An arginine projects from a helix at one side of this binding site, a positive charge beside a largely nonpolar stretch of leucine, methionine and proline. The target is a glycosyltransferase from Nocardia jiangxiensis, possibly a single domain of it, and the binder is a three-helix miniprotein of 67 residues. All structures and binding effects described here are computed, and none has been measured.

Target sequence: MDIRPVAHRDAVPGLTTGLTLPPAGDRPRVLVTTGTSVGDRELFDALAQSLVEAGAEVLVTTTPDAVVERPHVHAIGFAPLAEVLPEIDLVVGAAGSGTLLATLANGTPSILLPQIADQPANAARAITHESAVLIETPEQAGPALSTLLGDDRYRAGARRLAEAIAEMPHPEDVASRIFDARPTGRV

Starting binder: MEELSKEELIEKIASKFMKIIRKERGIIDDDDEEEYEEIKDELKEFLKKYSKDDLWLLLLLFIQLFS

The two are predicted to dock like this:
């Protein structure tokens, strides 16, 4: 096993899983997390292959057996997104609400391949805000990466949404405001 | 695939919020139910000040915290 440490970026200290992220190097670091179902190997492999061909260093949030590991492709398990995202240049995902919120809150643009539920509506909103690029097949991920990295508007859009999210009231604050303002409450 | 209107976003956010409130506090009698409806109406009125785009972000926040 060839381990080549890179100064200051060899690992992300403090990950609760104990996983070590690969060095950043010159390749953009792309996190692939595309759904709630573990084990869609063909989907992850197709996304990873397309992204590597476009020059990415690919991190996949899954078990090692759900993707064929190869140069520039790393299965990193189910690390908490908040710990990983600061080291990520772009997310490839399905536009699930939790993942999309975490990604946008970090100011990170996305490549979106929506499948079910609220994912298509989330993707449409993210695209309207110029924070994401839509793909319809995993093989489109590499060309989408090239488009996204070549155009500053996508990073700018994601950063505008991060600022807006930071200004939003948290549900706990909304609850306190409504309950504290009520004159009678239950006695 | 239809995009939600502003009013539909407000209702969806308010409904998720009230599900949590009802779960934490319970329903004891008819006075409790009236209070919950008043709380929901106040929340919906509060949410009207936000744009449709901001309501989408609030919905994401509410789903994450109450999932």
């Amino acid at each position: 096993m060839d381990i080549r440490p890179v100064a200051h970026r060899d690992a992300v200290p403090g990950l609760t899983t104990g996983l070590t992220l690969p060095p950043a190097g010159d390749r953009p670091r792309v996190l692939v997390t595309t759904g709630t179902s573990v084990g869609d190997r063909e989907l992850f492999d197709a996304l990873a292959q397309s992204l590597v061909e476009a020059g990415a260093e690919v991190l996949v949030t899954t078990t090692p057996d759900a993707v064929v590991e190869r140069p520039h492709v790393h299965a990193i398990g189910f690390a908490p997104l908040a710990e990983v995202l600061p080291e990520i240049d772009l997310v490839v995902g399905a536009a699930g609400s939790g993942t999309l919120l975490a990604t946008l809150a970090n100011g990170t643009p996305s490549i979106l391949l929506p499948q079910i539920a609220d994912q298509p509506a989330n993707a449409a909103r993210a695209i309207t805000h110029e924070s994401a690029v839509l793909i319809e097949t995993p093989e489109q991920a590499g060309p989408a990466l090239s488009t996204l990295l070549g155009d500053d508007r996508y990073r700018a859009g994601a950063r505008r949404l991060a600022e807006a999210i930071a200004e939003m009231p948290h549900p706990e604050d909304v609850a306190s405001r409504i309950f504290d303002a009520r004159p009678t409450g239950r006695v | 695939m239809e995009e939600l209107s502003k009013e539909e976003l407000i209702e969806k956010i308010a409904s998720k919020f009230m599900k949590i409130i009802r779960k934490e506090r319970g329903i004891i009698d008819d006075d409790d139910e009236e209070e919950y409806e008043e709380i929901k109406d106040e929340l919906k009125e509060f949410l009207k000040k936000y744009s449709k785009d901001d309501l989408w972000l609030l919905l994401l926040l509410f789903i994450q915290l109450f999932s």

The arginine is R125. Like every residue numbered above 67, it belongs to the target; lower numbers refer to the binder. Each mutant is built from the best design so far and compared with it.

## A tryptophan in the third helix

W56->Q makes the modelled interaction much weaker, leaving no reliable bound structure. W56 hydrogen-bonds to N122 and lies against R125, A126 and H129. Glutamine can also donate a hydrogen bond, so the broad ring is probably what is missed.

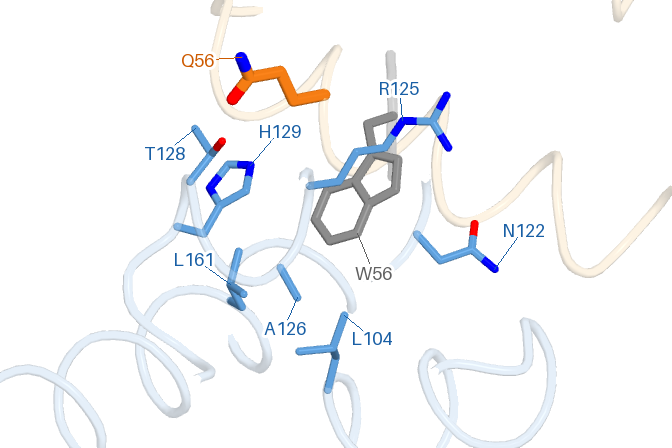
W56->Q near target N122, R125, A126 and H129, with the old side chain gray, the new one orange and target residues blue. Throughout, dashed lines are the polar contacts of just the one model drawn; the text goes by what most predictions agree on, which may be fewer bonds.

## A charge reversal

K52->E + F62->I is expected to help, and both changes are kept. K52 places a positive charge near R125, whereas glutamate forms a salt bridge with it. Binder E3 also gains a hydrogen bond to T128, and I62 touches P171 as phenylalanine does. Turning repulsion into attraction is the likelier cause, though neither change is tested alone.

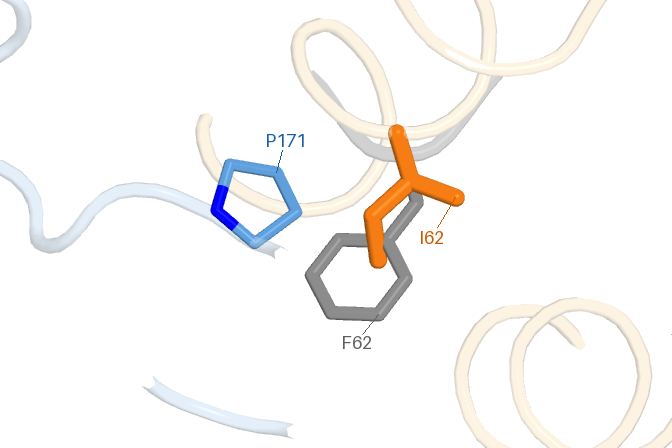
F62->I beside target P171.

## Neighboring leucines

With E24->Q + L57->Y + L58->M, the modelled interaction gets weaker. Y57 adds L161 to the leucine's partners, M58 settles against P169, P171 and V174, and position 24 stays clear of the target. However, binder D53 loses its packing on H129 and W56 on L161, so the new contacts may come at their neighbors' expense.

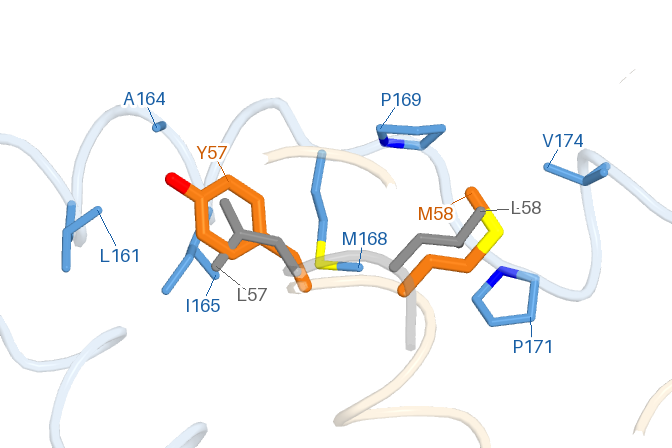
L57->Y + L58->M among target L161, A164, I165, M168 and P171.

## Two glutamates

E3->D + E42->L is expected to hurt. E3 bridges to R125 and hydrogen-bonds to T128, but the shorter aspartate only grazes A121 and A124. L42 touches R182 without pairing with its charge. Binder E35 takes up a bridge to R182, apparently too little compensation.

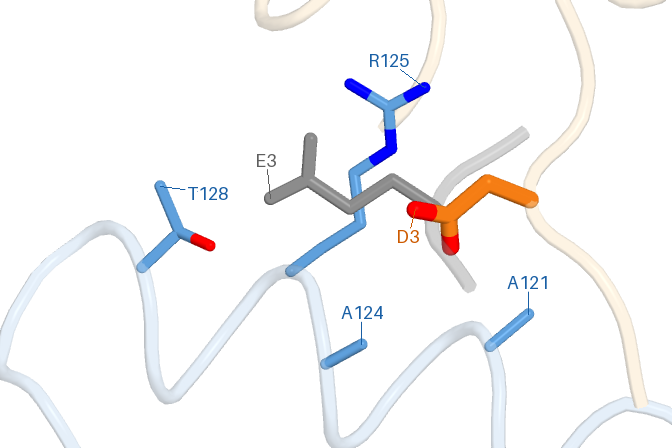
E3->D near target A121, A124, R125 and T128.

## Along the third helix

For D53->A + L58->M + L60->W, the modelled interaction is far weaker and the binder has no dependable placement. Alanine cannot reproduce the salt bridge from D53 to R125 or its hydrogen bond to H129. Tryptophan may also crowd S97 and L101, where L60 rests.

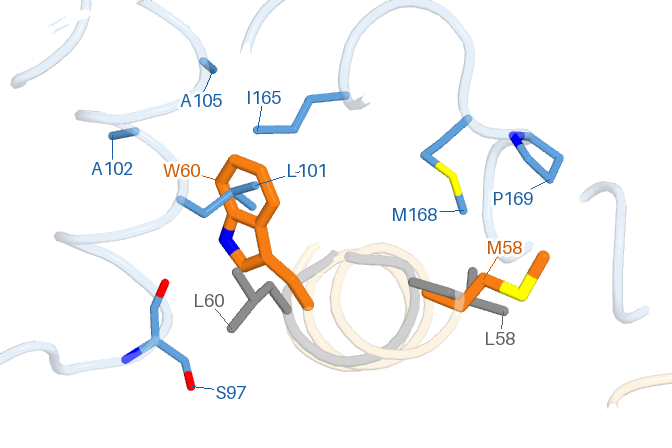
L60->W + L58->M laid onto the earlier pose, near target S97, L101, M168 and P169.

## Lysine at position 60

L60->K is expected to hurt badly, and no convincing complex emerges. Leucine covers S97 and L101, and lysine would bring a charge into that uncharged patch. The cost of stripping water from its amino group plausibly explains the loss.

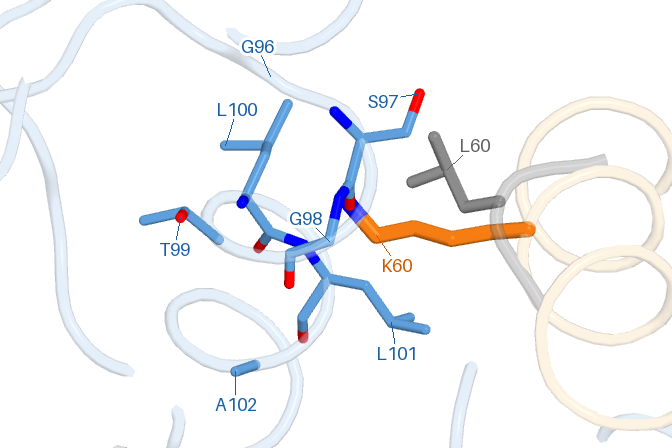
L60->K laid onto the earlier pose, near target S97, L100 and L101.

## Serine and tryptophan

D53->S + L57->W greatly weakens the modelled interaction, and the binding position becomes uncertain. Serine removes a charged partner of R125, while tryptophan puts a large ring where leucine fits against A164, I165 and M168. Either could be responsible.

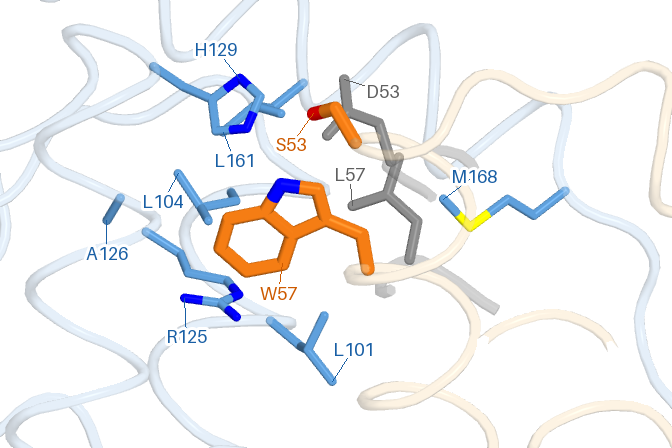
L57->W + D53->S near target R125, H129, L161 and M168.

## One change in each helix

R25->F + E42->Q + D53->S is expected to hurt considerably. F25 finds E172, and S53 keeps a hydrogen bond to H129, but the salt bridges from position 42 to R182 and from 53 to R125 disappear. Binder E3 loses its bridge to R125 as well. Neutral polar groups seem poor substitutes for these acids, even with new bridges forming elsewhere.

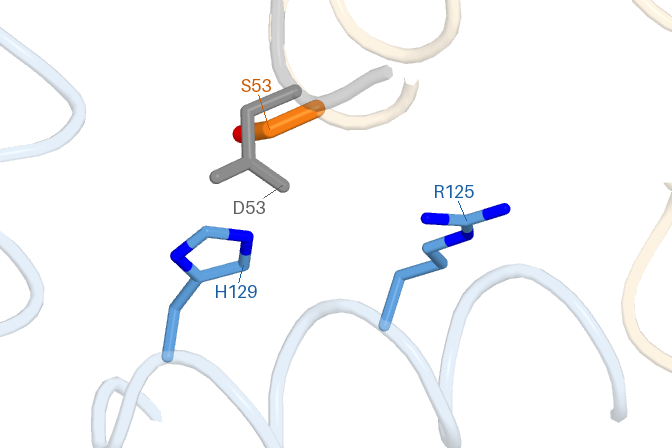
D53->S beside target R125 and H129.

## Lysine and two branched side chains

Under E3->K + I21->T + L60->I, the modelled interaction weakens sharply, with no trustworthy arrangement of the complex. K3 would face R125 with a like charge, threonine offers F179 less nonpolar surface than I21, and isoleucine branches closer to the backbone than L60. Their effects cannot be separated.

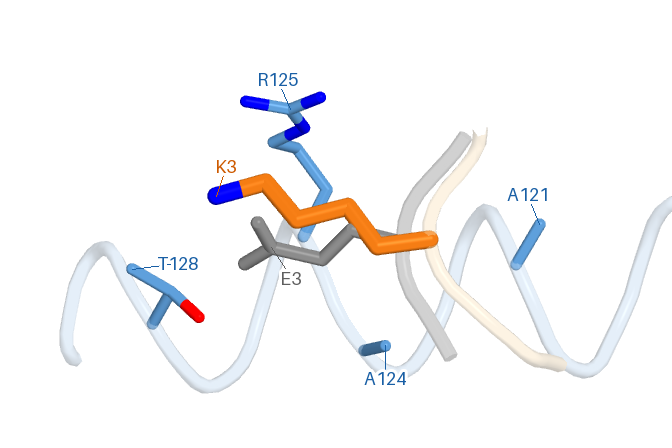
E3->K laid onto the earlier pose, near target A124, R125 and T128.

## Around the target's last helix

L9->I + R25->Q + L43->K + L58->F is expected to hurt. F58 reaches M168, V174 and I178, and K43 hydrogen-bonds to the backbone of I178 and F179; positions 9 and 25 have little contact before or after. Binder E42 loses its bridge to R182 and F46 leaves V174, which may outweigh the gains.

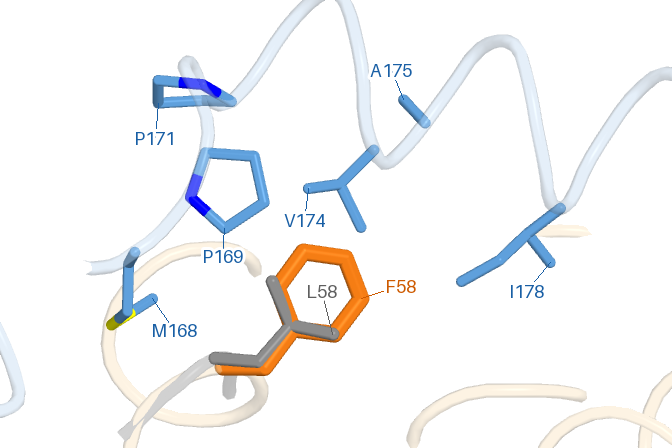
L58->F near target M168, V174 and I178.

## The binder's far end

The modelled interaction gets weaker with L9->K + D54->I + L65->R + F66->L. R65 trades the leucine's packing on P171 and E172 for a salt bridge to E172. I54 still touches M168, and L66 makes no lasting contact. K9 brings positive charge near R125, perhaps explaining why binder E3 loses its hold on A124 and T128.

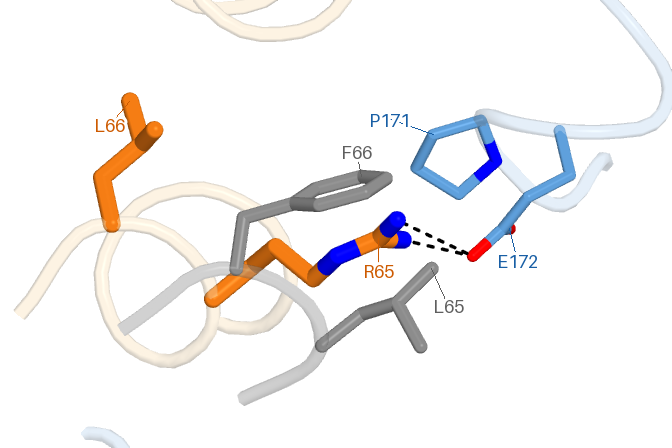
L65->R + F66->L near target P171 and E172.

## Reshaping the nonpolar face

F17->L + L43->W + F46->Y + L57->V is expected to hurt severely, and the complex cannot be placed with confidence. The original side chains cover target residues from A164 to I178. Shrinking two and enlarging two probably spoils that fit, and may disturb the binder's own core.

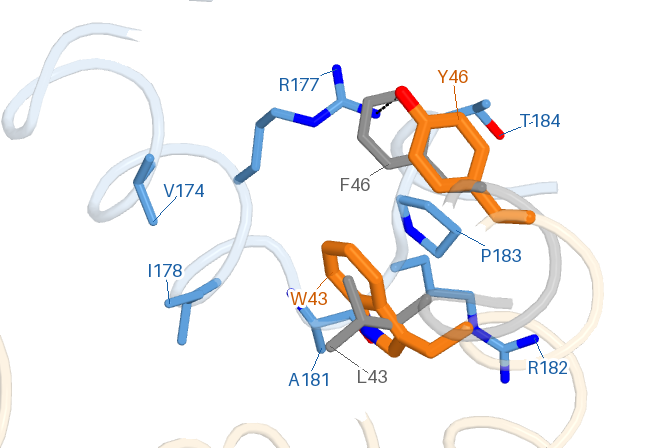
F46->Y + L43->W near target V174, R177, I178 and R182.

## Asparagine, tyrosine and proline

D32->N + D54->Y + Q64->P leaves the modelled interaction weaker. Position 32 remains away from the target, and Y54 touches M168 as aspartate does. P64 gives up the glutamine's contact with L101 and, lacking a backbone NH, may distort the third helix.

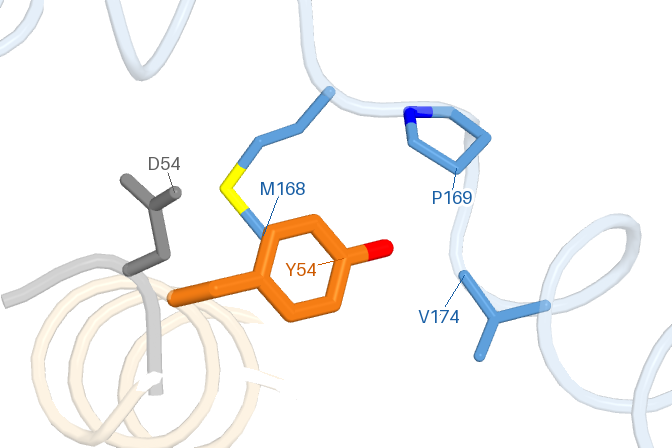
D54->Y near target M168, P169 and V174.

## An amide at position 63

I63->N strengthens the modelled interaction and is carried forward. Isoleucine only leans on S97, while asparagine keeps that contact and hydrogen-bonds to both S97 and D118. This polar edge of the site appears to suit an amide better than a hydrocarbon of similar size.

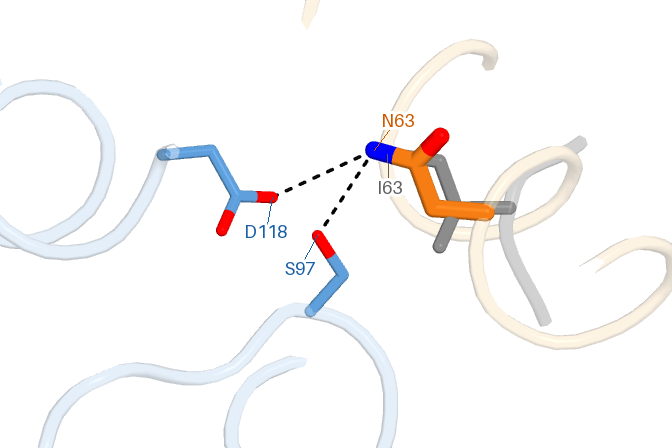
I63->N beside target S97 and D118.

## Two loops and the third helix

L4->Y + D31->F + L60->M + I62->V is expected to help, and all four changes stay. Y4 preserves the contact with A121 and the backbone hydrogen bond to R125, and adds a hydrogen bond to D118. M60 extends to L100 while still covering S97 and L101; a flexible, uncharged chain may fit where lysine, tryptophan and isoleucine would not. V62 remains on P171 and F31 makes no steady contact, so Y4 and M60 are the likelier contributors.

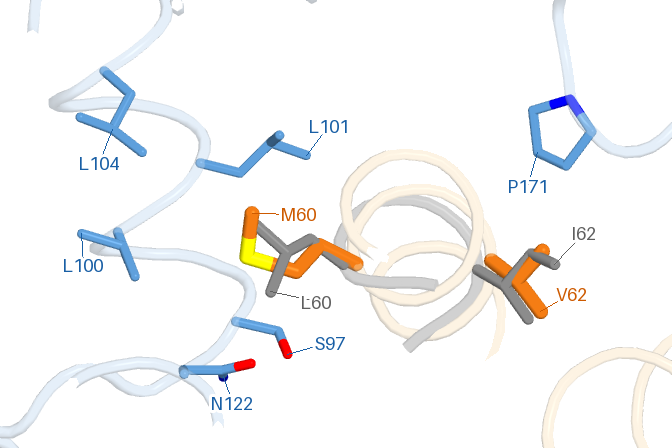
L60->M + I62->V near target S97, L100, L101 and P171.

## The first residue and two phenylalanines

With M1->L + L43->F + L59->F, the modelled interaction gets stronger, making this the best design so far. L1 occupies the same patch as methionine, against P120, A123, A124 and L134. F43 adds A175 to its contact with I178, and F59 reaches D118, which leucine does not. The wider packing may offset the loss of the hydrogen bond from N63 to D118.

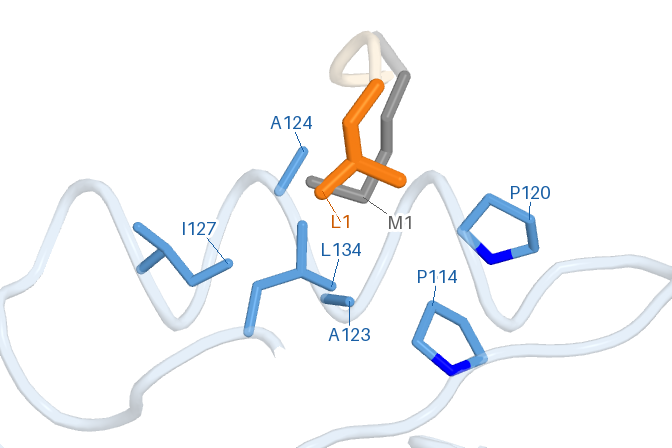
M1->L among target P120, A123, A124 and L134.

## Three aromatics and a valine

L1->W + D30->V + E52->Y + L58->W is expected to hurt greatly. W1 leaves the leucine's patch for A121 and R125, Y52 gives up the salt bridge to R125, and binder E3 loses its hydrogen bond to T128. W58 adds P169, and position 30 stays off the target. Disruption around R125 is the probable cause.

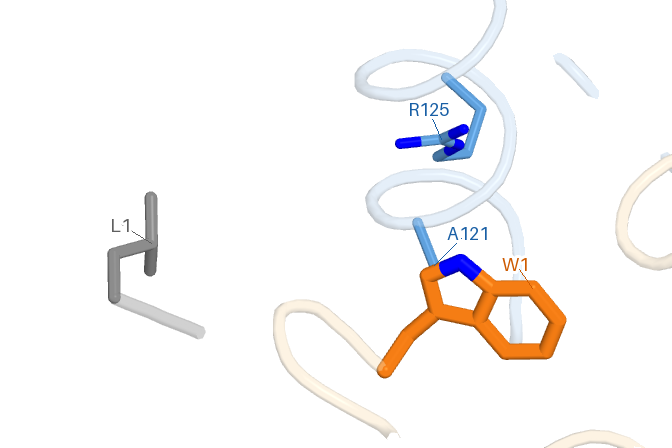
L1->W near target A121 and R125, with the old binder laid onto the new pose.

## What the target wants

The best design overall carries M1->L + L4->Y + D31->F + L43->F + K52->E + L59->F + L60->M + F62->V + I63->N. Its modelled interaction is much stronger than that of the start, and its interface is predicted with confidence.

Final binder: LEEYSKEELIEKIASKFMKIIRKERGIIDDFDEEEYEEIKDEFKEFLKKYSEDDLWLLFMLVNQLFS

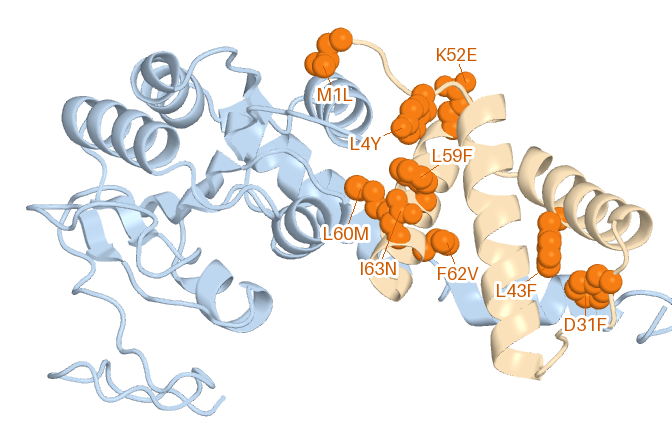
The final complex, with the target pale blue, the binder pale orange and side chains that differ from the start as orange spheres.

The predictions favor acids around the target's arginines: binder E3, E52 and D53 at R125, and E42 at R182. They favor tryptophan at 56, against N122, R125 and A126, and a flexible nonpolar side chain at 60, against L100 and L101. At the polar edge they favor hydrogen-bonding groups, with N63 facing S97 and Y4 facing D118.

Nonpolar packing completes the modelled interface: L1 near P120 and L134, leucines 57, 58 and 61 around M168, and F17, I21, F43 and F46 along the target's last helix. Many of these preferences rest on combined changes, and only W56->Q, L60->K and I63->N are tested alone. The predictions argue against positive charge near R125, lysine at 60, shortened or neutralized acids at the salt bridges, proline in the third helix, and bulky rings at 1, 57, 58 or 60.